# Designing a minibinder for a stress-response A/B barrel protein

The target is a stress-response A/B barrel domain-containing protein from Pleosporales.

Target sequence: MPVFQVAFFKFKADADPAIIQEWLDISKTMPDKVPCVRSLKAGRPLGAYEHMAKGWDLAACVELDSAESATEFHEHPEHIRPRELCQQVCETQQTVSIVFETP

Starting binder: MDKELFKKLKENMKERKKIADLISEGKEAPNNPEFRKLFKESYALRKELGIPPFTPDEAQKVYEEILSQ

Computed backbone of the complex, before any changes:
């Protein structure tokens, strides 16, 4: 049964935009590199909808092939660099996420 | 009993680390079937032990604990 992980991130005040872009670029490669990742989409709030974002800077949605796949994704060697970049540019203690199934 | 299951989990994590290093070095494919089996085994062991899945930050701490022993 497919599983989705939705996460919201806040950038550090001094986050380097080039590192943010590198993080997004490498994250897009996860479906090609990590077998349990079916898709990964991430983006900043569209300008017209920024007031609805309530201060969140980025959303990501990851489609995984099963409930056990979230640990495979998070602990996969290919996820090391994205995690390192995320730690450089995000207030990671503020990251919220929900992992859920869809019937 | 819990001691035996936890020991199996630690051995699983060590074996996964060996394969993960090979994947990072380009010496093994990211979709290695044994590596994937070890994740399935880890999930089952954690479920029996009552250990919830770790956040990415928590997983790093567990790896550091094992490697420091």
């Amino acid at each position: 049964m497919p599983v989705f992980q939705v996460a919201f991130f806040k950038f550090k005040a001094d986050a380097d935009p080039a590192i943010i872009q590198e993080w997004l670029d490498i994250s897009k490669t996860m479906p090609d590199k990590v077998p349990c990742v079916r898709s990964l989409k991430a983006g900043r709030p569209l300008g017209a909808y920024e007031h609805m974002a309530k201060g969140w800077d980025l959303a990501a949605c990851v489609e995984l092939d099963s409930a056990e796949s979230a640990t495979e994704f998070h602990e996969h060697p290919e996820h090391i660099r994205p995690r390192e970049l995320c730690q450089q540019v995000c207030e990671t203690q503020q990251t919220v996420s929900i992992v859920f199934e869809t019937p | 009993m819990d001691k035996e299951l936890f020991k199996k989990l630690k051995e699983n994590m060590k074996e996964r680390k060996k394969i993960a290093d090979l994947i990072s070095e380009g010496k093994e494919a990211p979709n290695n079937p044994e590596f994937r089996k070890l994740f399935k085994e880890s999930y089952a062991l954690r479920k029996e032990l009552g250990i919830p899945p770790f956040t990415p930050d928590e997983a790093q701490k567990v790896y550091e604990e094992i490697l420091s022993q």

Every structure and binding outcome here is computed, not measured.

## 1. F39R, P56Y and Q60W

With F39R, P56Y and Q60W, the binder is predicted to hold more loosely than the starting design. The edits put a charge in helix 2 and aromatic rings in a loop and helix 3. Neither design docks convincingly, so contacts cannot explain the decline.

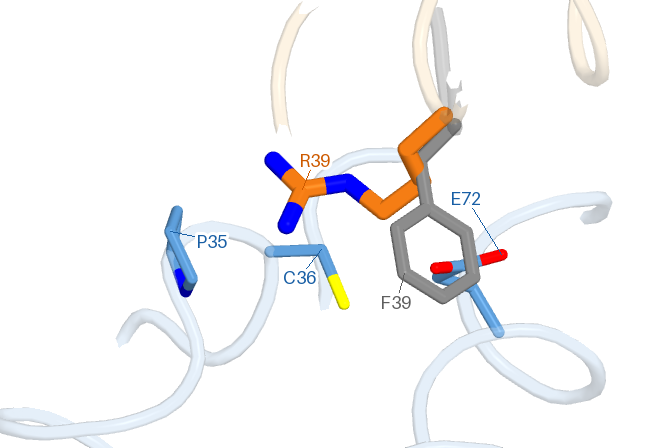
F39R near target P35, C36 and E72, with the old binder overlaid on the new pose, the old side chain gray, the new one orange and target residues blue. The close-ups each come from a single predicted structure, whose polar contacts are dashed; the text goes by what most predictions agree on, which may be fewer bonds.

## 2. F54Y

The F54Y variant and the starting design are predicted to bind about equally. Adding a hydroxyl to this loop ring leaves the binder's placement uncertain.

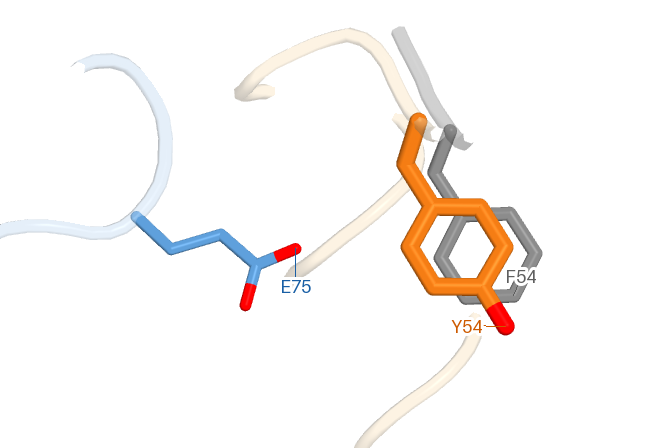
F54Y near target E75.

## 3. P56L

Consider P56L, which leaves predicted affinity about where it was. Leucine frees the loop backbone from proline's constraint, but no reliable binding mode emerges.

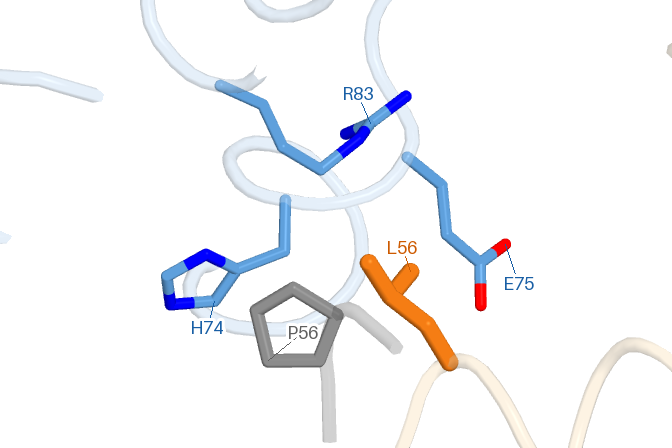
P56L near target H74, E75 and R83.

## 4. F39M, K40E and R46M

Once F39M, K40E and R46M are made, the modelled grip is about the same. Helix 2 loses a ring and becomes more negative, still without a dependable pose. The starting design remains the best so far.

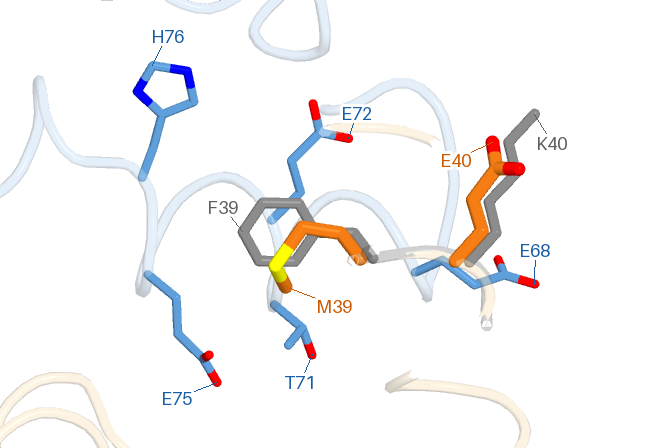
F39M and K40E near target E68, T71, E72, E75 and H76.

## 5. A20M and Q60D

With A20M and Q60D, predicted affinity increases greatly, and a well-defined complex appears. Binder M20, in helix 1, rests against target P77, while binder D60, in helix 3, forms a salt bridge with target R83. A longer nonpolar side chain suits a proline ring, and a carboxylate suits arginine. Either edit or both may be responsible, and both are carried forward.

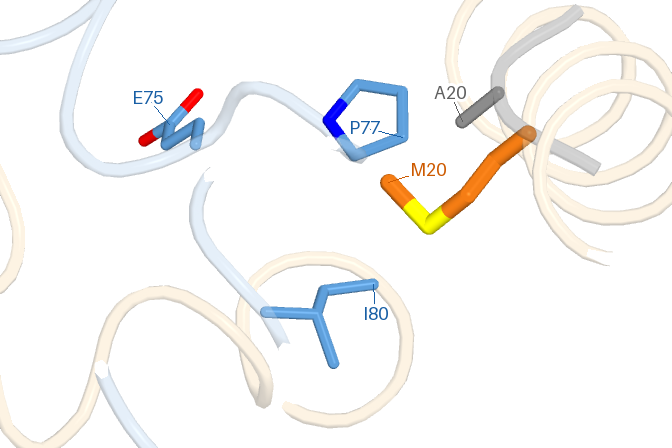
A20M near target E75, P77 and I80.

## 6. I23M and F39Y

The variant with I23M and F39Y is predicted to bind more loosely than the best design so far. Binder M23 touches target P77, as isoleucine did. Binder Y39 keeps phenylalanine's contacts with target T71 and E72 and adds a hydrogen bond to E75. However, binder F35 leaves target P77 for H76, and binder Y43 loses target T71. This rearrangement may cost more than the new bond supplies.

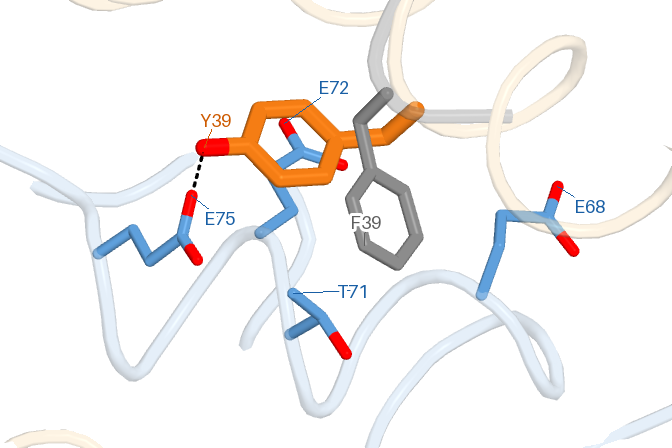
F39Y near target E68, T71, E72 and E75, with the old binder overlaid on the new pose.

## 7. P56I

The P56I variant and the best design so far have similar predicted affinity. Binder P56 lies against target H74, and its backbone hydrogen-bonds to R83. Isoleucine only grazes H74, and neighboring binder D57 loses its hydrogen bond to target T92. These contacts seem dispensable, but the edit offers no gain and proline stays.

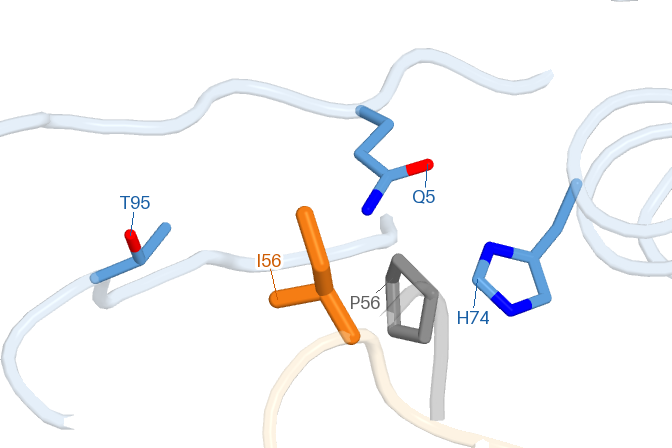
P56I near target Q5, H74 and T95.

## 8. P30L

Consider P30L, which lowers predicted affinity. In the binder's first loop, P30 touches target E78 and makes a backbone hydrogen bond to H76. Leucine keeps E78 and reaches target K33, but loses that bond. Proline's rigidity may hold the backbone where it can meet H76.

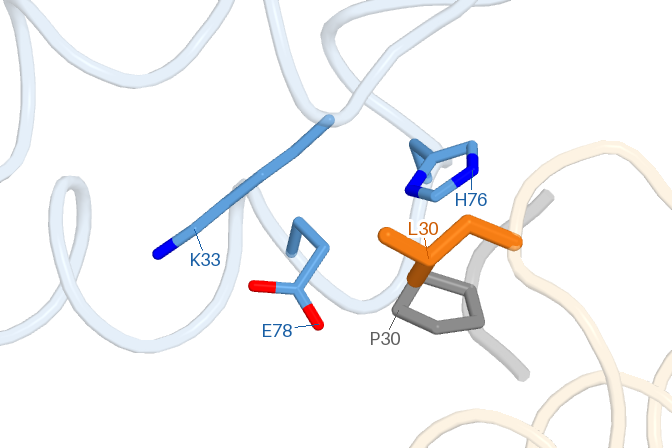
P30L near target K33, H76 and E78.

## 9. I23R

Once I23R is made, the binder is expected to grip more tightly. Isoleucine in helix 1 touches only target P77. Arginine keeps that contact, extends to I80 and forms a salt bridge with E78, while binder R16 and F35 gain contact with target E75. A long stem ending in a positive charge plausibly suits this nonpolar but acid-edged patch, despite the like charge of target K33 nearby. R23 is carried forward.

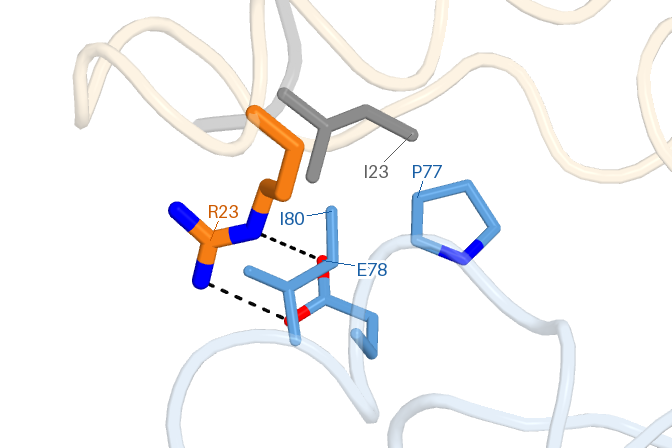
I23R near target P77, E78 and I80, with the old binder overlaid on the new pose.

## 10. F35Y

The F35Y variant's predicted affinity falls sharply. Binder F35, in helix 2, sits against target E75, H76 and P77. Tyrosine retains H76 and P77 and hydrogen-bonds to the backbone of E75, but binder R16 loses its contact with E75. Accommodating the hydroxyl may disturb a snug fit, so an added hydrogen bond need not be a net gain.

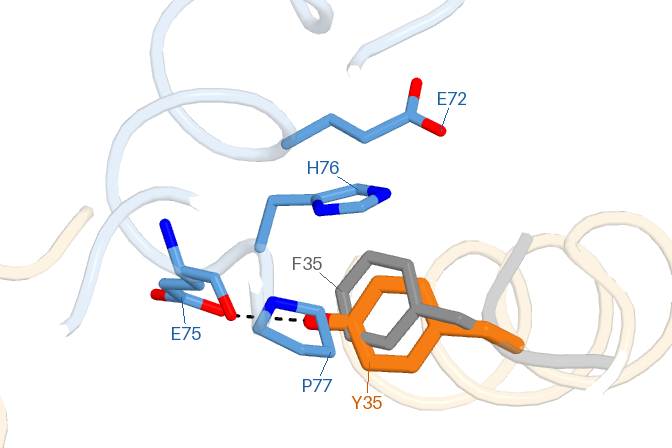
F35Y near target E72, E75, H76 and P77.

## 11. R23I, S24A and F35Y

With R23I, S24A and F35Y, predicted binding is looser than in the best design so far. Binder I23 keeps target P77 but gives up the E78 salt bridge, binder A24 just brushes P77, and binder Y35 again bonds to the target backbone at E75. The loss is smaller than with F35Y alone, suggesting that the helix 1 pair partly compensates, perhaps because binder P30 regains its hydrogen bond to target H76.

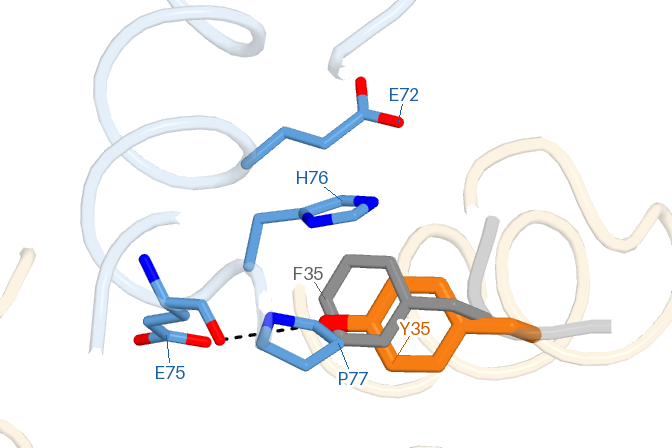
F35Y near target E72, E75, H76 and P77.

## 12. F35Y and D57Y

The variant with F35Y and D57Y is predicted to bind more weakly than the best design so far. Binder Y35 behaves as before. At loop position 57, tyrosine trades aspartate's hydrogen bond to target T92 for contact with R83, C86, Q87 and T92. This broader contact may be why the loss is milder than with F35Y alone. Neither edit is kept.

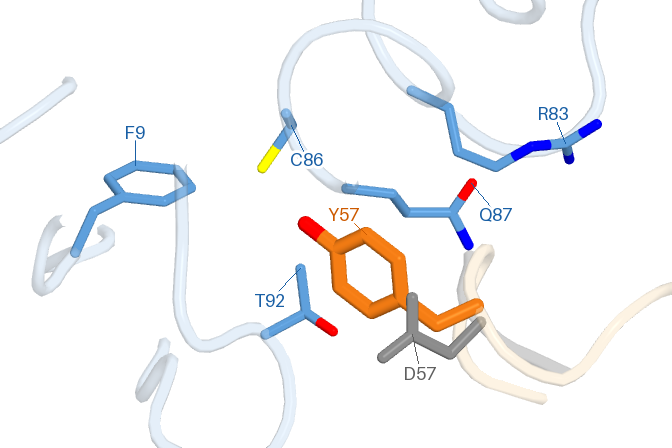
D57Y near target F9, R83, C86, Q87 and T92.

## 13. R16A, R23I and S24A

Consider R16A, R23I and S24A, which together raise predicted affinity. Helix 1 gives up two salt bridges, from binder R16 to target E75 and from binder R23 to target E78. Binder I23 still meets target P77, and A24 lightly touches P77 and I80. Meanwhile, binder P30 recovers its backbone bond to target H76, and binder N31 and R36 reach target P35.

Smaller side chains may let the binder settle into a better position. This fits variant 11, and suggests that the benefit of R23 depends on its neighbors. All three edits are carried forward.

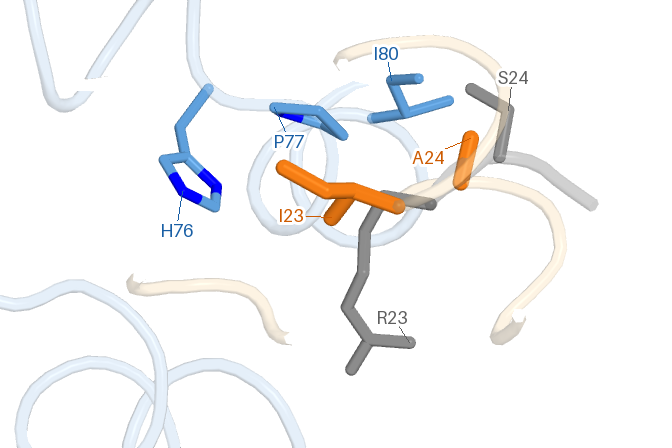
R23I and S24A near target H76, P77 and I80, with the old binder overlaid on the new pose.

## 14. F35V and D57S

Once F35V and D57S are made, the modelled grip is far looser. Binder V35 loses the ring's contact with target P77 and merely skims H76. Binder S57 loses aspartate's hydrogen bonds to target Q87 and its contact with T92. Binder F39 and Y43 also leave target T71. Both replacements are probably too small, although their effects cannot be separated.

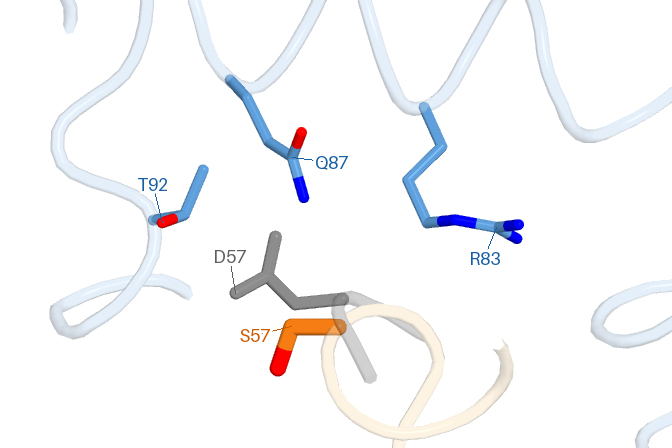
D57S near target R83, Q87 and T92.

## 15. P53H

The P53H variant's predicted affinity drops steeply. Both proline and histidine make only glancing contact with target T71, so direct contacts explain little. Binder D57 loses its backbone bond to target Q87, and binder F39 loses target E68. The proline may matter because it shapes the loop that positions other residues.

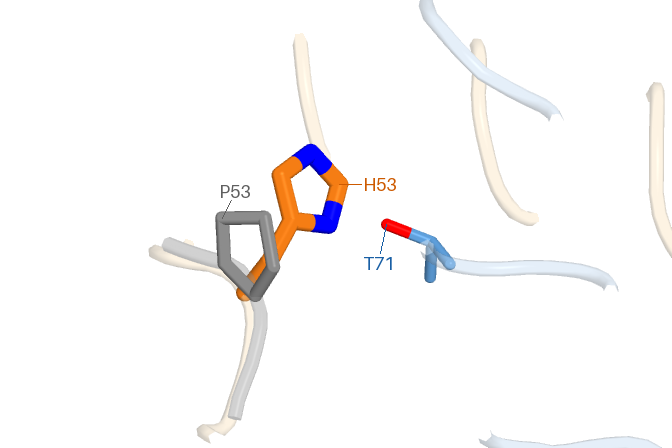
P53H near target T71.

## 16. F54K and D60R

With F54K and D60R, binding is expected to be tighter than in the best design so far. Binder position 54 makes no lasting target contact as either residue. Position 60 leaves target R83 and, as arginine, lies against E75 and I80. Binder D57 now forms a salt bridge with target R83, and binder Y63 gains target E75.

The added positive charge may suit this acidic surface while D57 satisfies R83, but neither edit is tested alone. Both are carried forward.

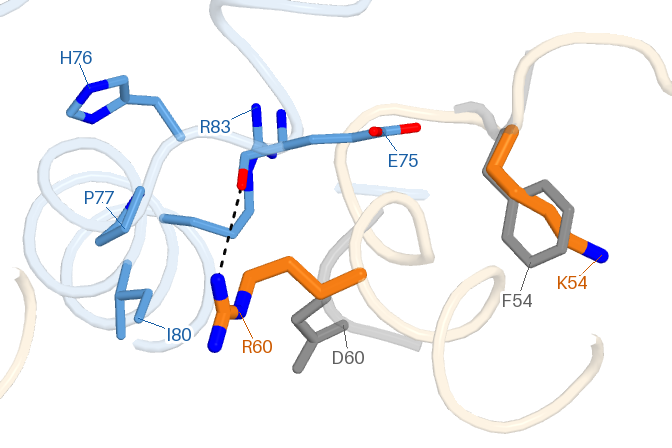
D60R and F54K near target E75, H76, P77, I80 and R83.

## 17. R46N

The R46N variant is predicted to bind far more weakly than the best design so far. Binder R46, in helix 2, forms a salt bridge with target E75. With the shorter, neutral asparagine, the complex no longer has a reliable pose, which suggests that this charge pair is an anchor. R46M in variant 4 could not reveal this, as that binder had no settled pose to lose.

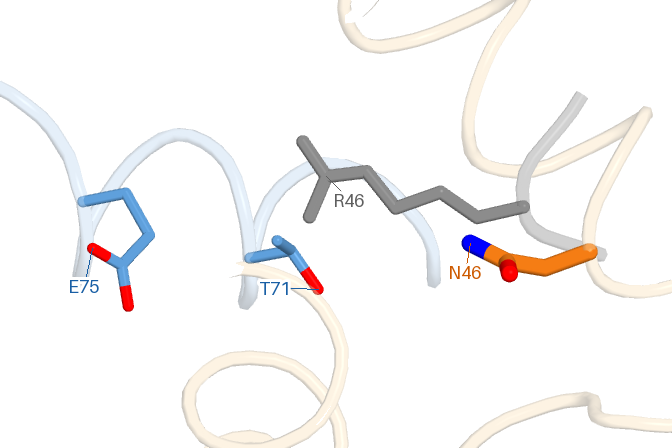
R46N near target T71 and E75.

## 18. Y43L, A59S and R60K

Consider Y43L, A59S and R60K, which lower predicted affinity greatly. Binder L43 keeps tyrosine's contacts with target E68 and T71. Binder S59 keeps target H74 but loses E75, and binder K60 abandons E75 and I80, scarcely reaching R83. The salt bridge from binder D57 to target R83 also disappears. Helix 3 seems to lose its fit, although no single edit can be blamed.

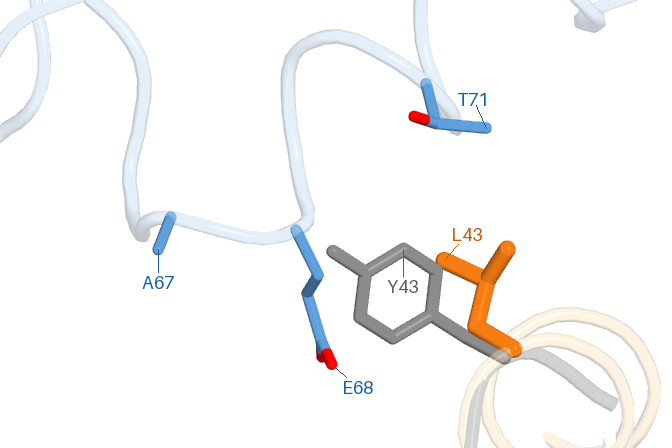
Y43L near target A67, E68 and T71.

## The best design

Variant 16 is the best overall, with a confidently modelled interface and far stronger predicted binding than the start. It carries R16A, A20M, S24A, F54K and Q60R, with position 23 back to isoleucine.

Final binder: MDKELFKKLKENMKEAKKIMDLIAEGKEAPNNPEFRKLFKESYALRKELGIPPKTPDEARKVYEEILSQ

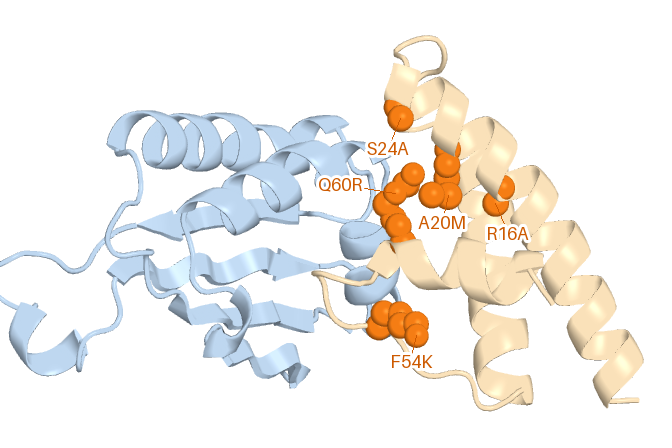
The final complex, with the target pale blue, the binder pale orange and side chains that differ from the start as orange spheres.

## What this target wants

The predictions favor nonpolar cover for target P77, supplied by binder M20, I23 and F35. Binder F39 and Y43 lay their rings along target E68, T71 and E72, while the small A59 fits against target H74 and E75.

They also favor positive side chains facing the target's glutamates. Binder R46 pairs with target E75 and has the clearest support, while binder R36 pairs with target E72 and binder K40 with target E68. Binder R60 and Y63 add contact around E75. Target R83 takes an acidic partner, binder D57, which also hydrogen-bonds to target Q87 and T92.

The predictions favor keeping binder prolines 30 and 53, whereas position 56 tolerates isoleucine. They argue against a hydroxyl on binder F35, a short neutral residue at 46, and shrinking positions 35 and 57 together. An extra hydrogen bond or salt bridge appears worthwhile only when the rest of the interface keeps its fit.